Mutations at the interface of a nanobody and an ArnR1-like protein

The target was the ArnR1-like winged helix-turn-helix domain-containing protein from a Desulfurococcaceae archaeon.

Target sequence: MMKRCIHDVVYDILLSITNAGRPLKSRVCLASNLPLDRCERLLKVMEEYGLIYSRIIEGRRVYVLTERGYQYMGIYESLRDIFPLHYKPT

Starting nanobody, numbered sequentially along the chain: QVQLQESGGGLVQPGGSLRLSCAASGRTGSSVANSWFRQAPGKEREFVAVATRSTGYKFYADSVQGRFTVSRDDAKNTVYLQMNSLKPEDTAVYYCAILYELSPGDYYEYWGQGTQVTVSA

Backbone model:
């Protein structure tokens, strides 16, 4: 089994946010299989590049995908369809 | 500022079809993405489907792939969820959510009140 590259991790995070009824940071990071500190740093970078944004709802940080975030998912899925070397999440 | 109202829910037999509608009113500028979620009694809210405006991207939960279709009618400011081959496990309250970009980099997500879908023999 190959390790995830950064694009695999970003996609997994975007997918977890999309699938969650309430994409809290704790839930997103748990689903990422990253140590919390690395997940938090990656979420900051993803937000800086406009893939996601966050809001405070009832005192908790919740993430939502932007248009660029959804575009990223579509491009990733297209690449996977053309050349399926993608790792299998467990 | 924006109000979403779902409609089209109801009681249907297994194998049947329903079409849910989500009408937006108020300040209804360009949306970024339109999503559907559902929540069954005693369960967490779960994602069903999303469609984006600009890129045309659509994504469905595995449990509904091939049975549900999301679409939009921009002239009516309305989003639809066509649900075919309905199963008892599809029973839930269905929620519409619409993400807007109010100004560059300023996103806001609006939610409807939900519509009940019940699938039973």
């Amino acid at each position: 089994m190959m390790k995830r590259c950064i694009h695999d991790v970003v996609y997994d995070i975007l997918l977890s946010i999309t699938n969650a009824g309430r994409p809290l940071k704790s839930r997103v990071c748990l689903a990422s299989n990253l140590p919390l500190d690395r997940c938090e740093r990656l979420l900051k970078v993803m937000e800086e590049y406009g893939l996601i944004y966050s809001r405070i709802i009832e005192g908790r940080r919740v993430y939502v995908l932007t248009e660029r975030g959804y575009q990223y998912m579509g491009i990733y899925e297209s690449l996977r369809d053309i050349f399926p070397l993608h790792y299998k999440p467990t | 500022q924006v109000q979403l109202q779902e409609s089209g829910g109801g009681l249907v037999q297994p194998g049947g079809s329903l079409r849910l509608s989500c009408a937006a009113s108020g300040r209804t500028g360009s949306s970024v993405a339109n999503s559907w979620f559902r929540q069954a009694p005693g369960k967490e809210r779960e994602f069903v489907a999303v469609a984006t405006r600009s890129t045309g991207y659509k994504f469905y939960a595995d449990s509904v792939q091939g049975r549900f279709t999301v679409s939009r009618d921009d002239a009516k400011n309305t989003v639809y969820l066509q649900m075919n081959s309905l199963k008892p496990e599809d029973t839930a309250v269905y929620y519409c959510a619409i993400l807007y970009e109010l100004s560059p980099g300023d996103y806001y997500e609006y939610w409807g009140q939900g519509t009940q879908v019940t699938v039973s023999a």

All structures and binding outcomes described here were computed predictions, and none was measured in an experiment.

1. The first step applied p.Ser35Thr/p.Leu99Ile/p.Tyr108Thr to the starting nanobody. Ser35 in CDR1 had grazed target Tyr70, while Leu99 and Tyr108 in CDR3 had rested against target Val64 and Arg55, respectively. The variant ranked worse and was set aside. It could not be placed reliably on the target, so any cost of removing a ring or adding three β-branched side chains remained conjecture.

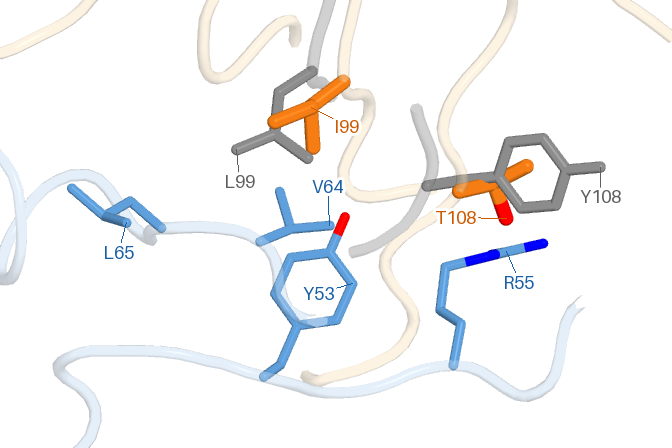
The p.Leu99Ile/p.Tyr108Thr sites near target Arg55 and Val64, with old side chains in gray, new ones in orange and target residues in blue. The close-ups each come from a single predicted structure, whose polar contacts are dashed; the text counts only contacts that most of the models share.

2. In p.Val32Ile/p.Leu99Tyr, two side chains grew: Val32 in CDR1, which had lain against target Glu67, and Leu99, which had met target Val64. Predicted binding was essentially unchanged, and the starting design remained the current lead. Both new residues kept the same partners, and framework Phe37 gained contact with target Ala20. The extra bulk was apparently accommodated without benefit.

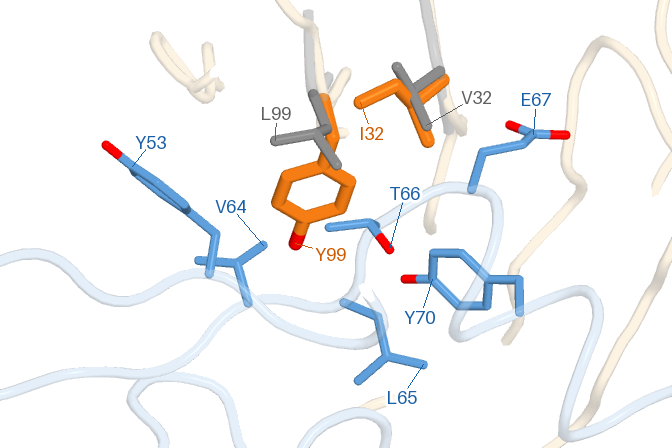
The p.Val32Ile/p.Leu99Tyr sites with target Val64 and Glu67.

3. Next came p.Ala33Gly/p.Tyr57Arg/p.Phe59Val. Ala33 in CDR1 had touched target Tyr70. In CDR2, Tyr57 had lain along the target helix bearing Tyr70, Met73, Gly74 and Glu77, hydrogen bonding to the last, and Phe59 had covered target Leu15 and Thr18. Predicted affinity decreased. No dependable pose emerged, but losing two rings and a methyl group plausibly left too little nonpolar surface against the helices.

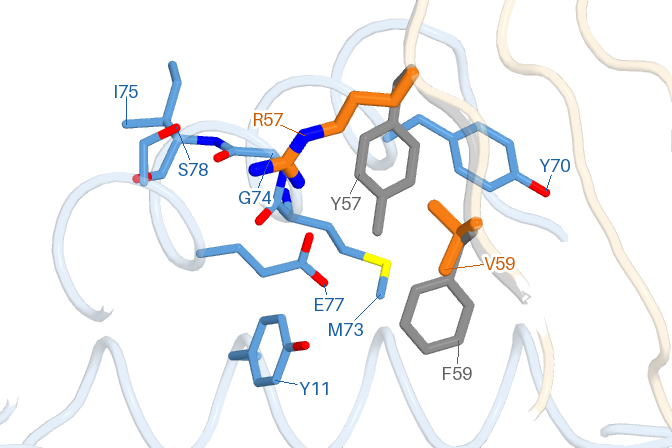
The p.Tyr57Arg/p.Phe59Val sites, overlaid on the earlier pose, with target Tyr70, Met73 and Glu77.

4. The mutations p.Tyr57Trp/p.Phe59Trp enlarged the same two rings, which had faced the target helices carrying Met73 and Thr18. Predicted binding was weaker, and the arrangement of the complex was uncertain. Aromatic character alone seemed insufficient: an indole needs more room and cannot put a hydroxyl where tyrosine does.

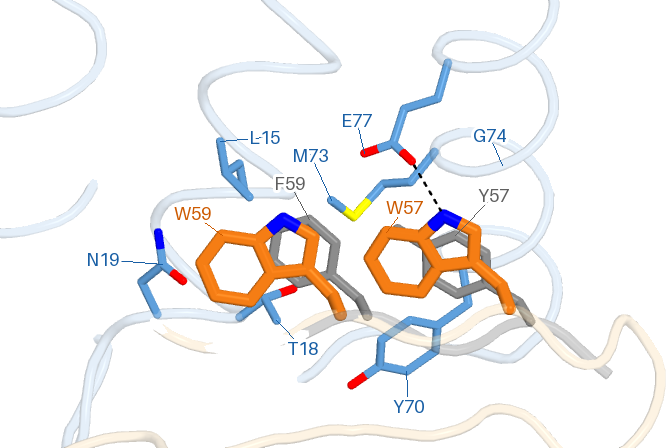
The p.Tyr57Trp/p.Phe59Trp sites with target Leu15, Thr18, Met73 and Glu77.

5. This step combined p.Val32His/p.Glu109Val. Val32 had leaned on target Glu67, and Glu109 in CDR3 had only just reached target Arg55. The design ranked worse than the current lead and gave no trustworthy geometry. Removing a carboxylate near an arginine may have cost some attraction, although the histidine could equally have been responsible.

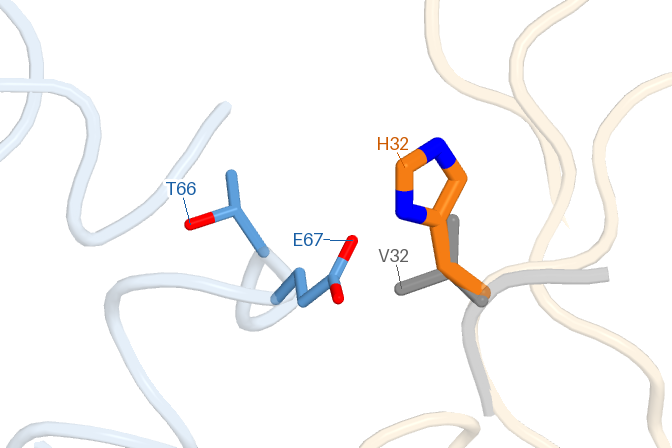
The p.Val32His site, overlaid on the earlier pose, with target Thr66 and Glu67.

6. With p.Ala33Val/p.Leu99Tyr, bulk was added where Ala33 had met target Tyr70 and Leu99 had met target Val64. Predicted affinity increased greatly, and this variant became the current lead. Val33 reached both Glu67 and Tyr70 of the target, while Tyr99 stayed on Val64. Target Glu67 also gained contact with binder Thr52 and hydrogen bonds to the backbones of binder Arg53 and Val32, though it lost its packing against the latter. Since Tyr99 had brought no evident gain in step 2, Val33 was the likelier contributor, perhaps by seating CDR1 and CDR2 around Glu67, but it was never tested alone.

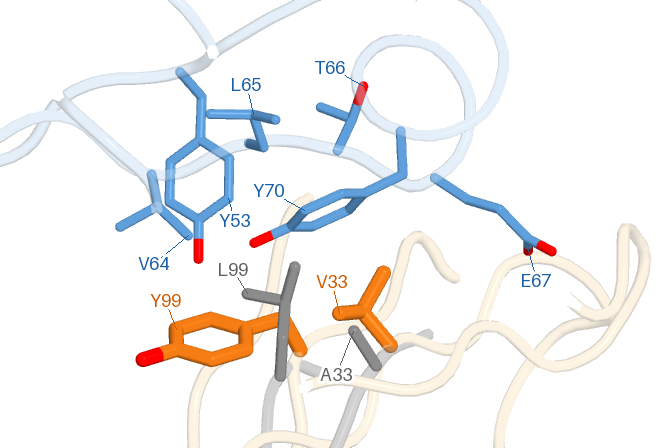
The p.Ala33Val/p.Leu99Tyr sites with target Val64, Glu67 and Tyr70.

7. The pair p.Tyr108Glu/p.Glu109Asp altered CDR3. In the current lead, Tyr108 had merely brushed target Tyr53, whereas Glu109 had formed a salt bridge with target Arg55. The ranking stayed about the same, and neither mutation was kept. Glu108 remained marginal, and Asp109 lay against Arg55 with the salt bridge intact, suggesting that charge mattered more than length at position 109.

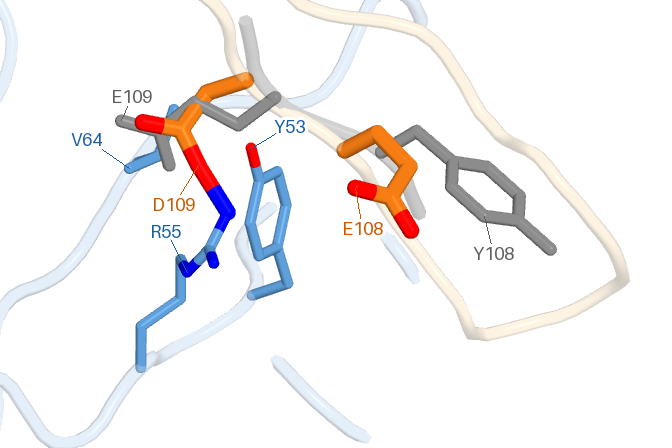
The p.Tyr108Glu/p.Glu109Asp sites with target Tyr53 and Arg55.

8. The following step introduced p.Tyr57Arg/p.Phe59Asp/p.Tyr108Phe. Tyr57 had spanned the target helix from Tyr70 to Glu77, Phe59 had covered target Leu15 and Thr18, and Tyr108 had skimmed target Tyr53. Predicted binding was much weaker, with no credible placement of the nanobody. Charged groups probably suited this largely nonpolar patch poorly, even though arginine could in principle pair with target Glu77.

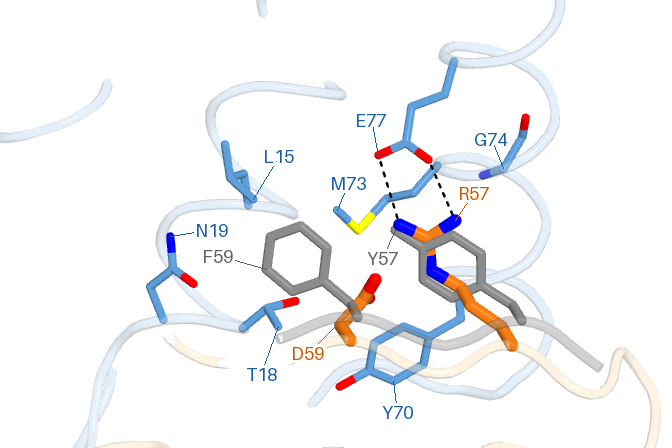
The p.Tyr57Arg/p.Phe59Asp sites with target Leu15, Thr18, Met73 and Glu77.

9. In p.Ser30Glu/p.Thr52Ala/p.Tyr57Leu, the replaced serine had been at the fringe of target Glu67, the threonine against target Glu67 and Tyr70, and the tyrosine farther along that helix. The variant ranked far worse. Its contacts could not be established, but each mutation carried a possible cost: repulsion between Glu30 and target Glu67, a gap at Ala52, or the absence of a ring and hydroxyl at Leu57.

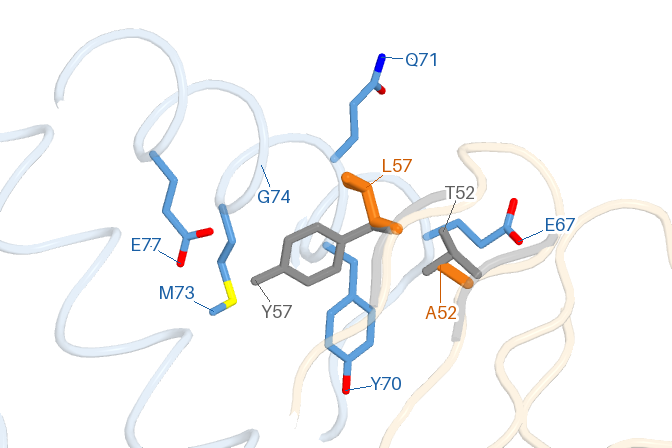
The p.Thr52Ala/p.Tyr57Leu sites with target Glu67, Tyr70 and Glu77.

10. The mutations p.Val33Ala/p.Glu109Asn changed the valine lying against target Glu67 and Tyr70 and the glutamate paired with target Arg55. Predicted affinity decreased sharply, and the pose was unresolved. This fitted the roles inferred for bulk at position 33 and negative charge at position 109, without separating them.

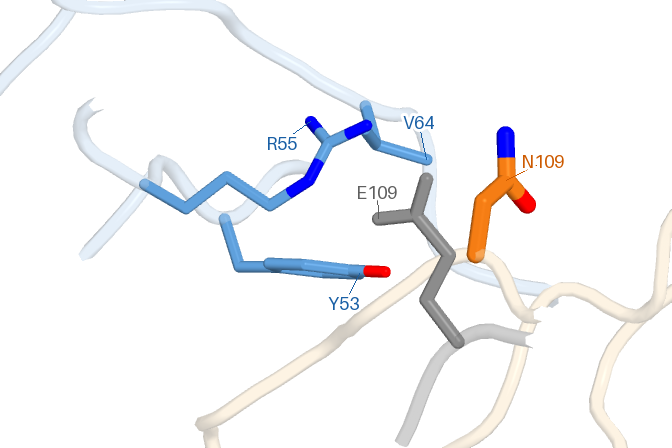
The p.Glu109Asn site, overlaid on the earlier pose, with target Tyr53 and Arg55.

11. Two loops changed in p.Thr52Ile/p.Gly105Asn/p.Tyr108Glu. Thr52 had contacted target Glu67 and Tyr70, Gly105 had lacked a consistent partner, and Tyr108 had grazed target Tyr53. Predicted binding improved, and all three mutations entered the current lead. Ile52 kept both partners and added target Gln71, Asn105 hydrogen bonded to the backbone of target Glu47, and Glu108 made no lasting contact. Elsewhere, binder Val32 and Ser54 settled against target Glu67, and Phe59 reached target Met73. The backbone hydrogen bonds from binder Val32 and Thr55 to Glu67 were lost, as was the contact of framework Phe47 with target Asn19. Fuller packing at position 52, the new bond at position 105, or both may have outweighed those losses.

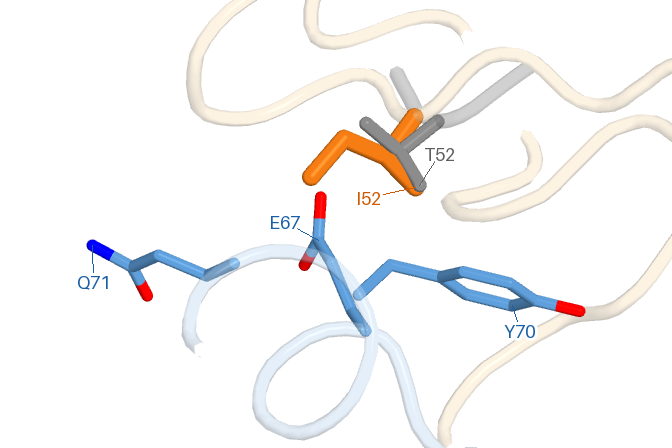
The p.Thr52Ile site with target Glu67, Tyr70 and Gln71.

12. Of the residues replaced in p.Asn34Ser/p.Lys58Thr/p.Phe59Leu, only Phe59 had steadily engaged the target, at Leu15, Thr18 and Met73. The design ranked better and was carried forward as the current lead. Leu59 retained Thr18 and Met73 but gave up Leu15, and neither Ser34 nor Thr58 found a regular partner. The contacts did not explain the gain, which could have come from any of the three mutations.

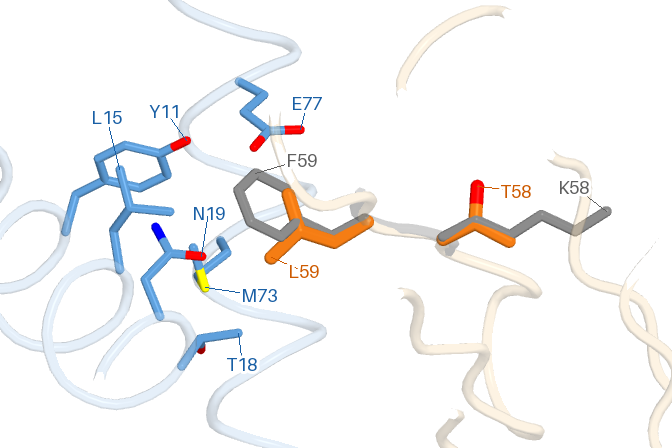
The p.Lys58Thr/p.Phe59Leu sites with target Leu15, Thr18 and Met73.

13. The next pair was p.Pro104Ser/p.Glu109Lys. Pro104 had lightly touched target Gly50 and Thr66, while Glu109 had by now added a hydrogen bond with target Tyr53 to its close ion pair with target Arg55. Predicted binding was greatly reduced, leaving no reliable pose. Placing a positive charge beside the arginine was a likely cause, though losing proline may also have loosened CDR3.

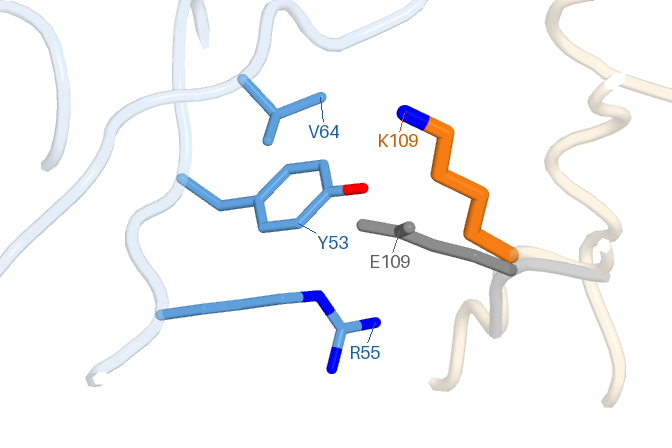
The p.Glu109Lys site, overlaid on the earlier pose, with target Tyr53 and Arg55.

14. CDR3 changed again with p.Tyr107Arg/p.Glu109Phe. Tyr107 had rested on target Tyr53 and Thr66 and hydrogen bonded to the backbone of target Glu67; Glu109 had held target Tyr53 and Arg55. This variant ranked far worse and could not be positioned with confidence. Phenylalanine cannot form a salt bridge, and arginine was probably a poor substitute for a ring that both packed and made a hydrogen bond.

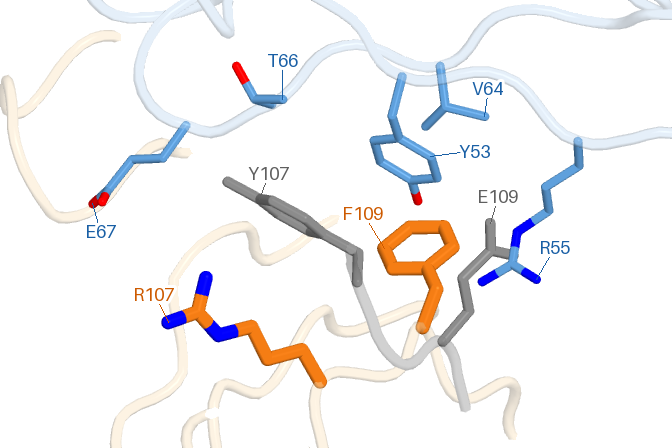
The p.Tyr107Arg/p.Glu109Phe sites, overlaid on the earlier pose, with target Tyr53, Arg55 and Thr66.

15. The set p.Val50Ile/p.Tyr57His/p.Tyr107Ser involved Val50, which had abutted target Tyr70, and the two tyrosines that had hydrogen bonded to target Glu77 and to the backbone of target Glu67. A large decrease in predicted affinity followed. The new contacts were indeterminate, but shortening both tyrosines plausibly removed packing and polar bonds from two loops at once. The effect of Ile50 could not be separated.

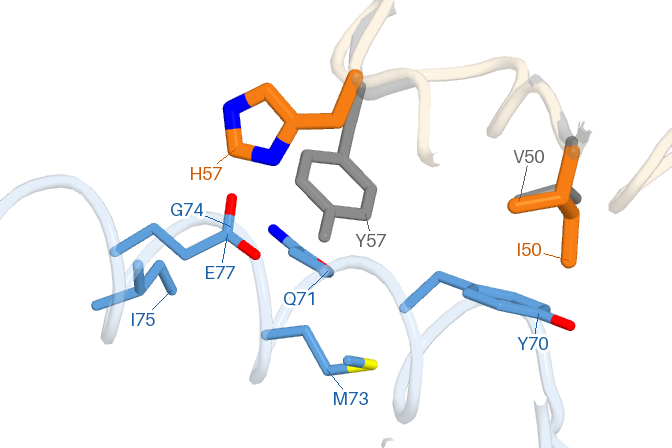
The p.Val50Ile/p.Tyr57His sites, overlaid on the earlier pose, with target Tyr70, Met73 and Glu77.

16. Before p.Val32Ile/p.Tyr57Ile/p.Leu59Phe, Val32 had touched target Glu67, Tyr57 had lain across target Gly74 and its helical neighbors, and Leu59 had met target Thr18 and Met73. Predicted binding became far weaker, and no convincing complex resulted. Ile32 and Phe59 had each been accommodated in earlier designs, so suspicion fell mainly on Ile57, which offered neither a flat ring nor a hydroxyl, although the return of Phe59 may have contributed.

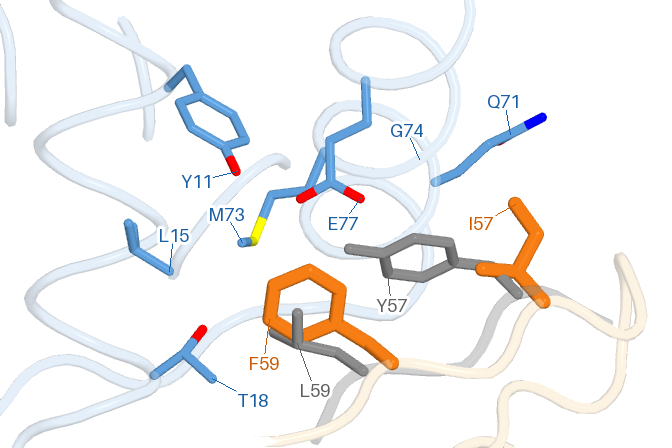
The p.Tyr57Ile/p.Leu59Phe sites with target Thr18, Met73, Gly74 and Glu77.

17. Another step brought p.Leu59Pro/p.Tyr99Trp/p.Asn105Glu. Leu59 had sat against target Thr18 and Met73, Tyr99 had made only glancing contact with target Tyr53 and Val64, and Asn105 had bonded to the backbone of target Glu47. The design ranked far worse, with its orientation in doubt. Proline may have distorted the binder's backbone, Glu105 may have been repelled by Glu47, or Trp99 may have crowded its neighbors.

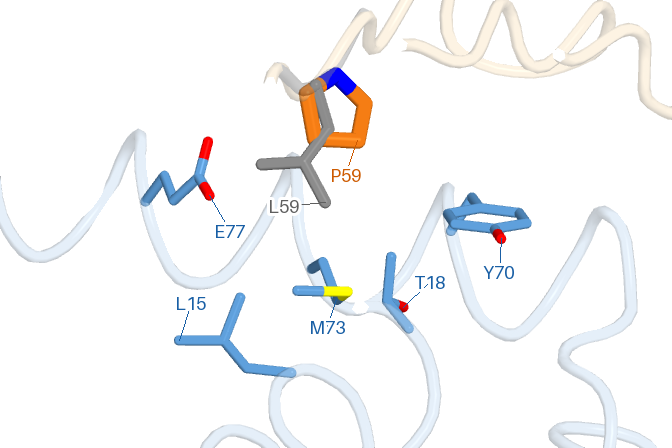
The p.Leu59Pro site, overlaid on the earlier pose, with target Thr18 and Met73.

18. In p.Ile52Val/p.Leu59Phe/p.Asn105Gly, the original isoleucine had contacted target Glu67, Tyr70 and Gln71, the leucine target Thr18 and Met73, and the asparagine the backbone of target Glu47. Predicted binding was greatly reduced, and the current lead stood. Val52 kept only Tyr70, and Gly105 lost the hydrogen bond and merely brushed target Tyr53. Target Glu67 also lost its packing with binder Val33 and Ser54 and its bond to the backbone of binder Arg53. Phe59 regained target Leu15 and framework Phe47 regained target Asn19, but these contacts apparently could not compensate for the losses around Glu67 and Glu47.

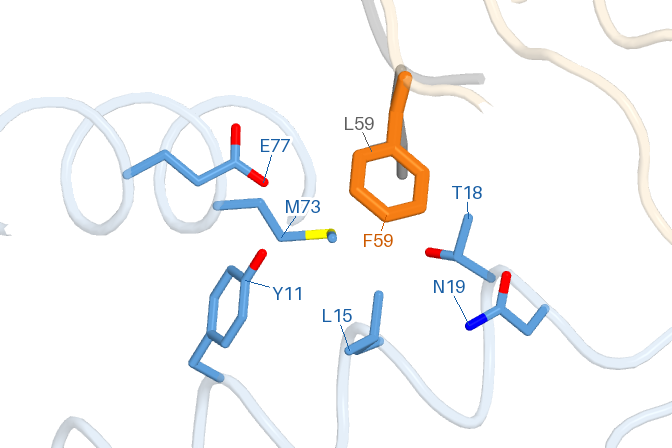
The p.Leu59Phe site with target Leu15, Thr18, Asn19 and Met73.

The best design overall came from step 12. It ranked far better than the start, had a confidently predicted interface, and carried p.Ala33Val/p.Asn34Ser/p.Thr52Ile/p.Lys58Thr/p.Phe59Leu/p.Leu99Tyr/p.Gly105Asn/p.Tyr108Glu.

Final sequence: QVQLQESGGGLVQPGGSLRLSCAASGRTGSSVVSSWFRQAPGKEREFVAVAIRSTGYTLYADSVQGRFTVSRDDAKNTVYLQMNSLKPEDTAVYYCAIYYELSPNDYEEYWGQGTQVTVSA

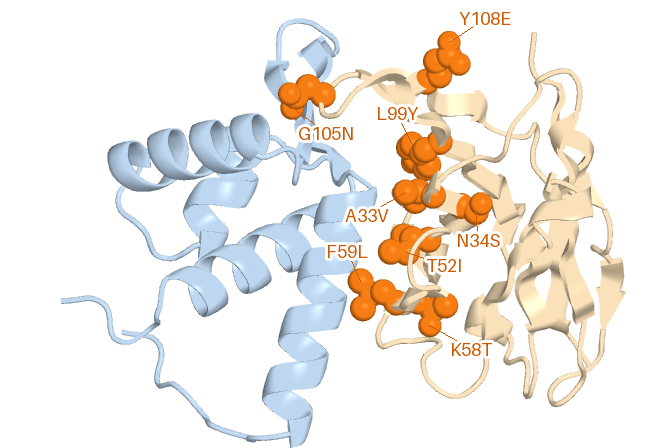
The whole final complex, with the target in pale blue, the binder in pale orange and side chains that differ from the start as orange spheres.

Because mutations always came in groups, the preferences of single positions remained inferences. The predictions favored close coverage of the target helix from Glu67 to Glu77: branched nonpolar residues, Val33 and Ile52, against target Glu67 and Tyr70, supported by Val50 and by hydrogen bonds from binder Arg53 and Ser54 to Glu67. Binder Tyr57 supplied a ring over target Gly74 and a hydrogen bond to Glu77, and leucine sufficed at position 59. In CDR3, the favored residues were Asn105 for the backbone of target Glu47, Tyr107 against target Tyr53 and Thr66, and either acidic residue at position 109 opposite target Arg55. Binder positions 99 and 108 appeared more permissive. The predictions disfavored combinations that replaced Tyr57 or Tyr107, shrank residue 33 or 52, put a charge or proline at 59, gave up Asn105, or removed the negative charge at 109.